# Interface edits in a minibinder against glutaredoxin

## The starting interface

The starting design was an 89-residue minibinder that laid its third and fourth helices against glutaredoxin, covering a target helix and part of the adjacent strands.

Target sequence: MSSKPKVVVWSKTGCHFCGEIKSYLESQNQPYENIQVDGNDALRDVLETKYGIRYVPVVEIGGDNKYEALLNPDLEELGKVLESYNQAV

Starting binder sequence: MNEEEVLKKFNNPEKVRKLGKYMIEFLEKQGLSKEAKKVKRKIKKFMQIVDMDPVSTKIIAQTMMQLHLRVLEKNGVSPDDFYDFLEQQ

On binder helix 3, K42 hydrogen-bonded to target T49 and K45 formed a salt bridge with target D41. F46 lay across target D45, V46 and T49, and I49 met target A42 and L43. On helix 4, I59 touched target W10 and I35, while K58 sat near the like-charged target K6. Binder T63, Q66, L67 and R70 gathered around target T49 and K50.

All structures and changes in binding were computational predictions, and none was checked by experiment. Each design was made from, and compared with, the best so far, called the baseline. Residues belong to the binder unless marked as the target's.

## Helices 3 and 4 along the target helix

The first design, S56→M in helix 4, scored far above the start. Serine had made no steady contact, whereas methionine reached target I35 and L43. Its long, flexible side chain probably covered a hydrophobic patch between strand and helix. This design became the baseline.

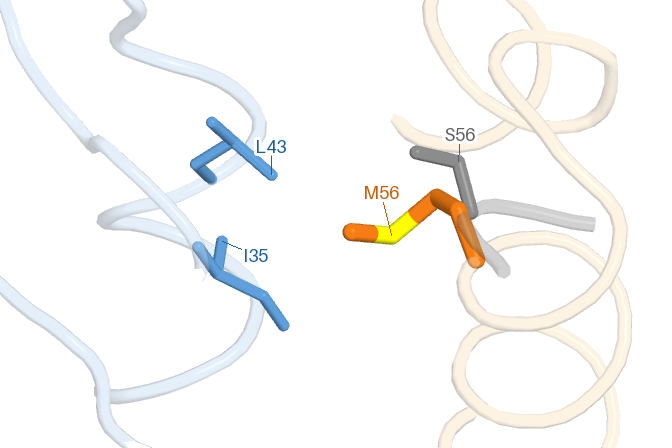
S56→M beside target I35 and L43, with the old side chain in gray, the new one in orange and target residues in blue. In every panel, a dashed line is a polar contact in that particular model; the text follows the consensus of the predictions, so the two can differ.

K45→G in helix 3 scored about level with the baseline and was not kept. Lysine had formed salt bridges with target D41 and D45, while glycine only grazed target A42. The charge pairs apparently added little net benefit, as is common at solvent-exposed sites.

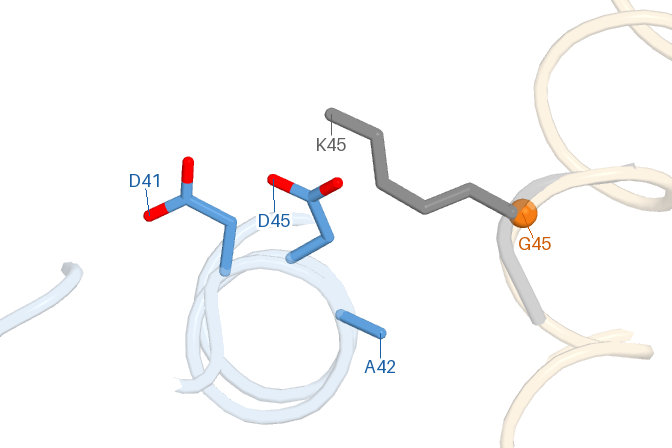
K45→G with target D41, A42 and D45.

With L67→T in helix 4, the design scored far below the baseline. Leucine had rested on target T49, which the shorter threonine hardly reached. F46 also lost contact with target T49, and Q66 with target K50, suggesting that a larger side chain here supported the surrounding packing.

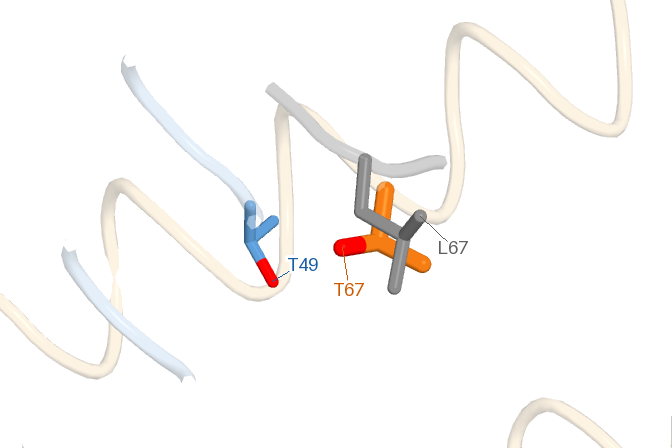
L67→T with target T49.

The K45→I design scored far below the baseline. Isoleucine kept contact with target A42 but gave up both salt bridges. Since glycine had been tolerated, the likelier problem was the fit of a bulky, β-branched side chain. Although Q66 gained a hydrogen bond to target Y67, K42 lost its bond to target T49, and F46 and V55 came away from target D45 and E33, respectively.

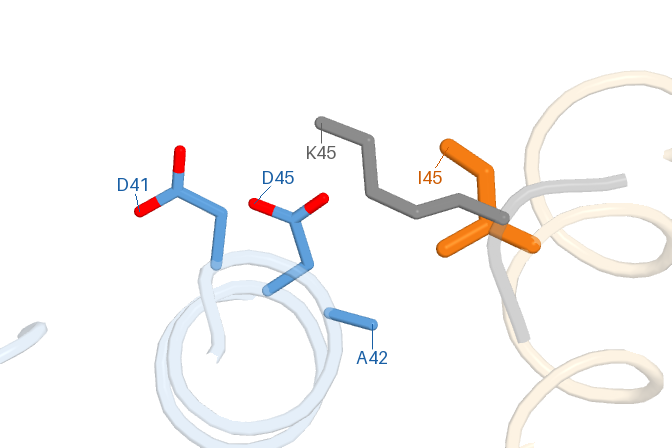
K45→I with target D41, A42 and D45.

T63→L in helix 4 also scored far below the baseline. Threonine had nestled among target V46, T49 and K50. The leucine variant could not be placed reliably on the target, so its contacts were unknown, but the site may have been too tight for it.

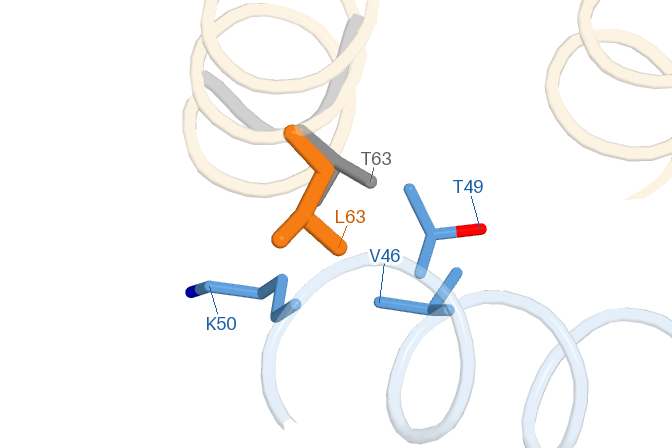
T63→L laid onto the earlier design's pose, with target V46, T49 and K50.

Together, F46→Y in helix 3 and D53→S in the following loop scored above the baseline. Tyrosine kept the ring against target D45 and V46 and added hydrogen bonds to target D45 and T49, a plausible match for this partly polar surface. K42 also gained a salt bridge with target D45. Position 53 made no steady contact before or after, and this design could not separate the two edits. Both were carried forward.

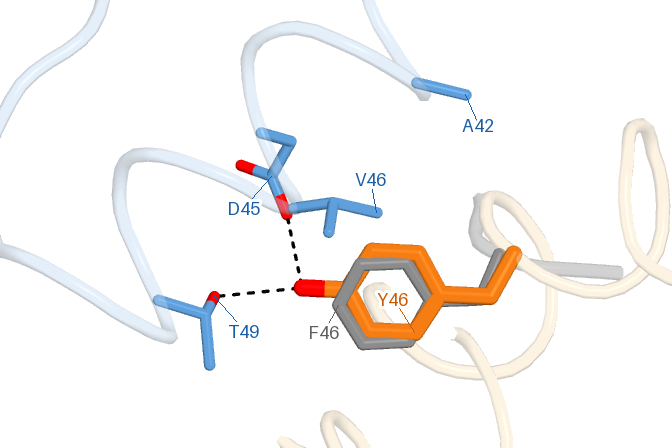
F46→Y with target A42, D45, V46 and T49.

Pairing I49→V in helix 3 with Q66→V in helix 4 made little difference, and the baseline stood. V49 still met target A42 and L43 despite being a carbon smaller. V66 settled against target T49, replacing glutamine's marginal contacts with target T49, K50 and Y67, while E4 in helix 1 lost contact with target N65.

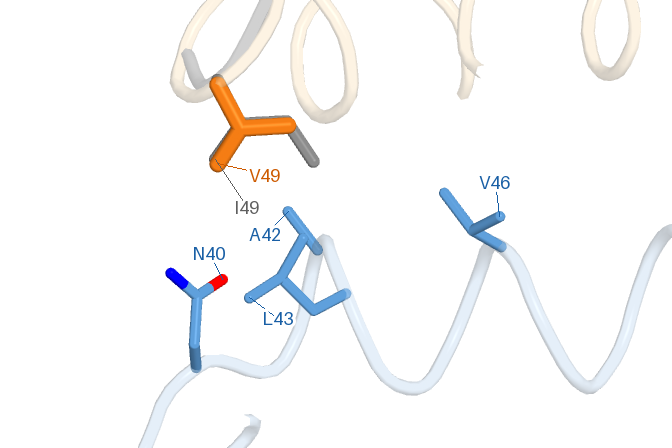
I49→V with target N40, A42, L43 and V46.

## Helix 4 and the target's strands and loop

I59→F scored far below the baseline. Isoleucine had lain against target W10, whereas phenylalanine met target V8 instead. Both side chains are hydrophobic, so shape probably mattered, with the broad, rigid ring fitting poorly beside the tryptophan.

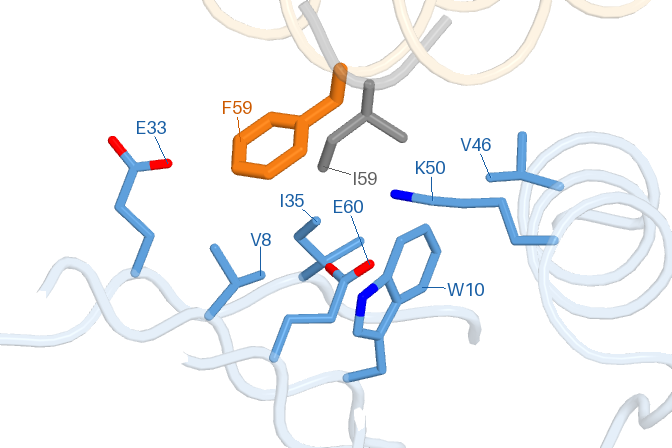
I59→F among target residues including V8, W10, I35 and V46.

A design combining Q66→M and L67→H scored on a par with the baseline and was not adopted. Methionine lay along target K50, histidine preserved leucine's contact with target T49, and E4 again left target N65. Set beside the threonine result, this suggested that reaching target T49 mattered more at position 67 than being strictly nonpolar, although the second edit could have masked a cost.

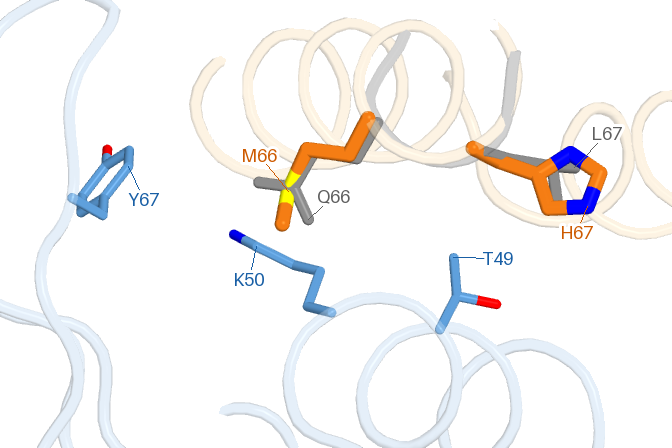
Q66→M and L67→H with target T49, K50 and Y67.

The K58→N design scored above the baseline. Lysine had formed a salt bridge with target D64 but also sat close to target K6. Asparagine stayed against target D64 and hydrogen-bonded to its backbone, probably relieving the repulsion while keeping a hold on the loop. The edit joined S56→M, F46→Y and D53→S in the baseline.

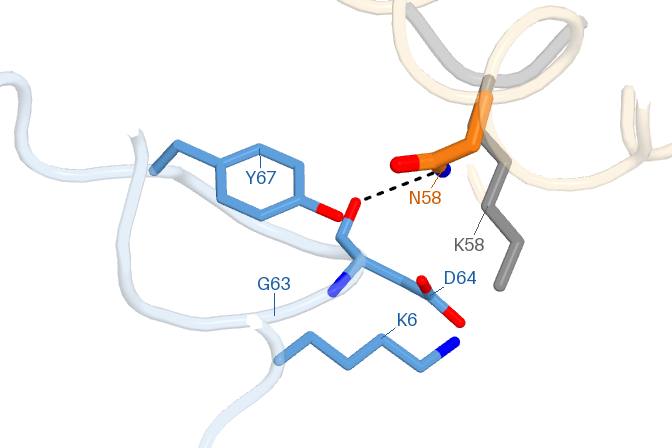
K58→N with target K6, G63, D64 and Y67.

## Polar contacts at the target helix and loop

K42→R in helix 3 scored below the baseline. Arginine kept the salt bridge with target D45 and the hydrogen bond to target T49, but not lysine's packing against target D45. Farther away, E4 lost its contacts with target N65, and N58 moved its hydrogen bond from the backbone of target D64 to target N65. The cost may have come from this wider rearrangement.

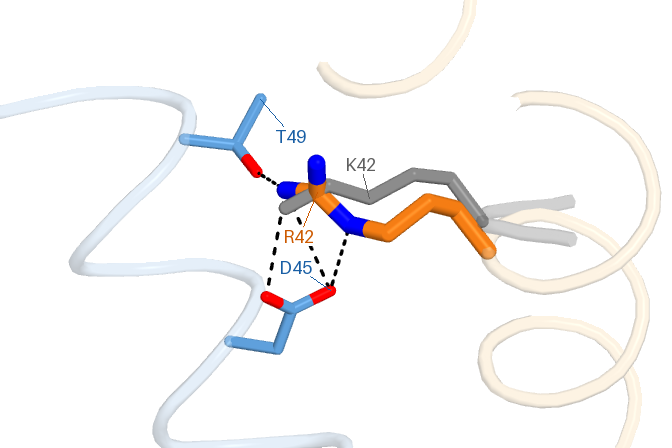
K42→R with target D45 and T49.

With Q62→Y in helix 4, the design scored far below the baseline. Glutamine had hydrogen-bonded to target K50 and the backbone of target D64 while touching target Y67. Tyrosine met target T49 instead, and the binder shifted. Y46 and I59 gained contacts with target A42 and V46, respectively, but E4 and K42 lost their hydrogen bonds. The ring apparently could not reproduce glutamine's link between the target's helix and loop.

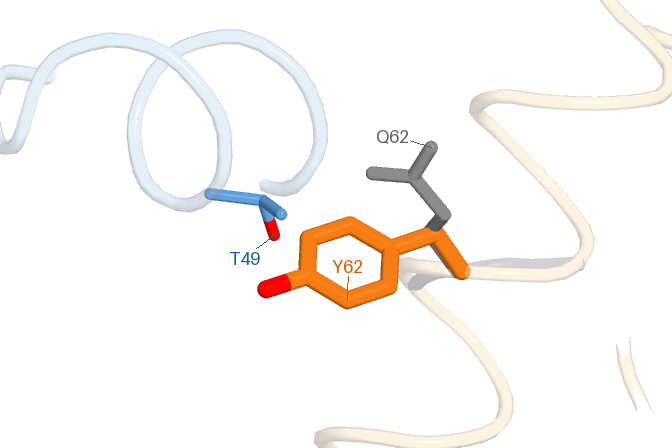
Q62→Y with target T49, the old binder laid onto the new pose.

Q66→T scored about the same as the baseline and was not retained. Glutamine had leaned on target K50 and bonded to its backbone, whereas threonine only brushed target T49. K42 also lost its hydrogen bond to target T49, so neither bond appeared essential.

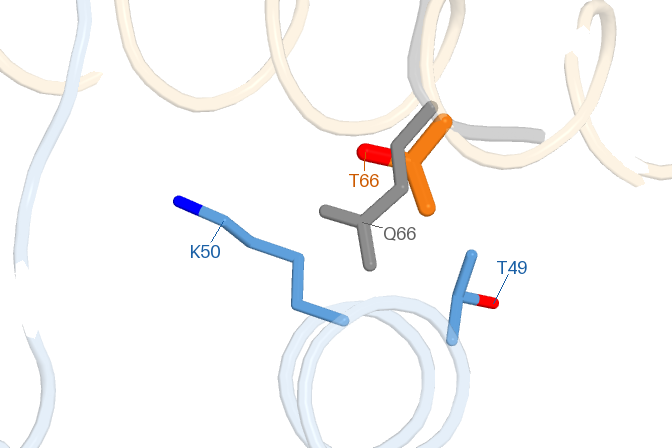
Q66→T with target T49 and K50.

The reversal Y46→F scored level with the baseline, which kept its tyrosine. Phenylalanine covered target D45, V46 and T49 without the hydrogen bonds. K42 lost its salt bridge, and Q62 exchanged its bond to target K50 for one to the backbone of target G63. The hydroxyl was thus dispensable in this setting, and the earlier gain could not be assigned to tyrosine alone.

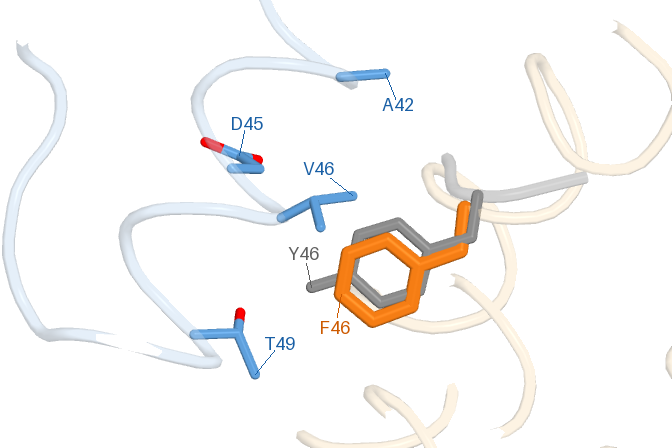
Y46→F with target A42, D45, V46 and T49.

Repeated on the current baseline, K45→I again scored far below it. Of lysine's contacts with target D41, A42 and D45, only the one with the alanine remained. M56, N58 and I59 gained contacts, but E4 let go of target N65 and K42 lost its bond to target T49. As before, isoleucine seemed to unsettle the interface beyond its own site.

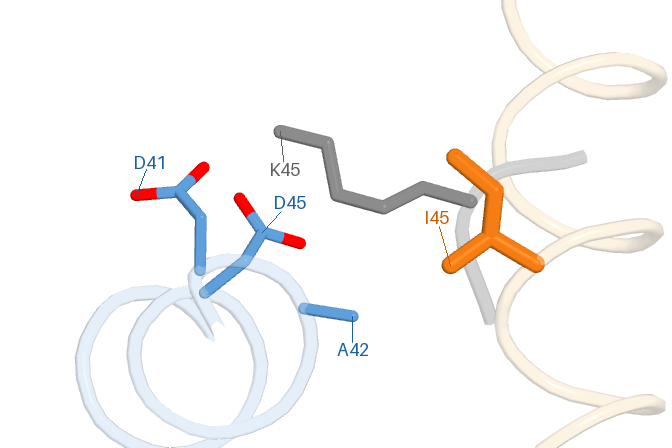
K45→I beside target D41, A42 and D45.

N58→Y scored below the baseline. Tyrosine lay against target Y67 and gave up asparagine's backbone bond to target D64. Q62 lost its bond to the same backbone, I59 parted from target V8, and Q66 no longer rested on target K50. Removing the positive charge was evidently not the only requirement here, and a compact polar side chain seemed to suit the loop better.

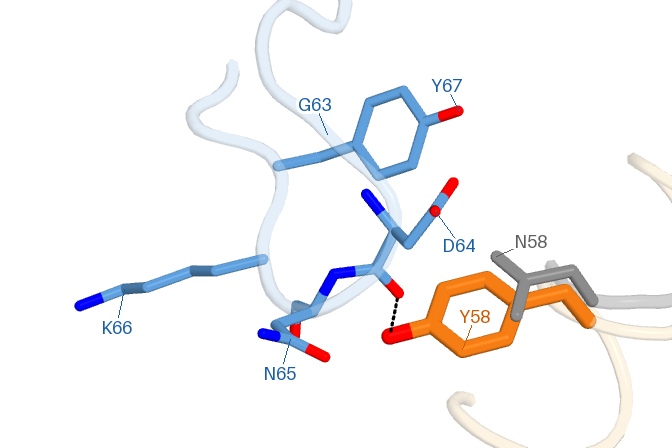
N58→Y with target G63, D64, N65, K66 and Y67.

The Q62→E design scored below the baseline. Glutamate formed a salt bridge with target K50 but lost the contacts with target D64 and Y67, and the hydrogen bonds from E4 and K42 also disappeared. Glutamate has nearly the shape of glutamine but lacks its hydrogen-bond donor and brings negative charge near target D64, either of which could explain the result.

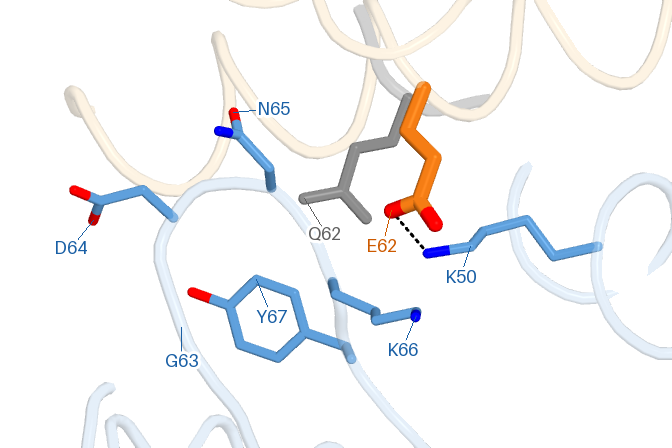
Q62→E with target K50, D64, Y67 and nearby loop residues.

## The whole interface

The best design carried F46→Y, D53→S, S56→M and K58→N. It scored far above the start, and its interface was predicted with confidence.

Final binder sequence: MNEEEVLKKFNNPEKVRKLGKYMIEFLEKQGLSKEAKKVKRKIKKYMQIVDMSPVMTNIIAQTMMQLHLRVLEKNGVSPDDFYDFLEQQ

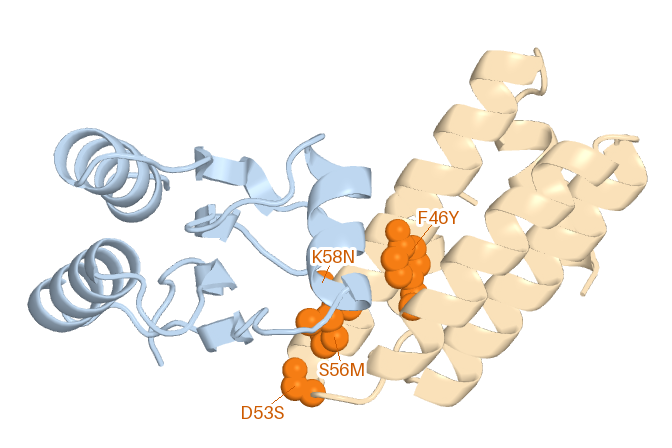
The final complex, with the target in pale blue, the binder in pale orange and side chains that differ from the start as orange spheres.

The predictions favored a closely fitted hydrophobic center. Its clearest gain came from a long nonpolar side chain at binder position 56, reaching target I35 and L43. Isoleucine was preferred at 59 against target W10, the small threonine at 63, and a side chain long enough to reach target T49 at 67. Either phenylalanine or tyrosine served at 46, and position 66 accepted several replacements. Near the target loop, the predictions favored the neutral amides N58 and Q62, both bonded to the backbone of target D64.

Facing the acidic target helix, lysine was preferred to arginine at 42, and either lysine or glycine to isoleucine at 45. The other changes to avoid, for predicted binding, were aromatic rings at 58, 59 or 62, lysine at 58, glutamate at 62, leucine at 63 and threonine at 67.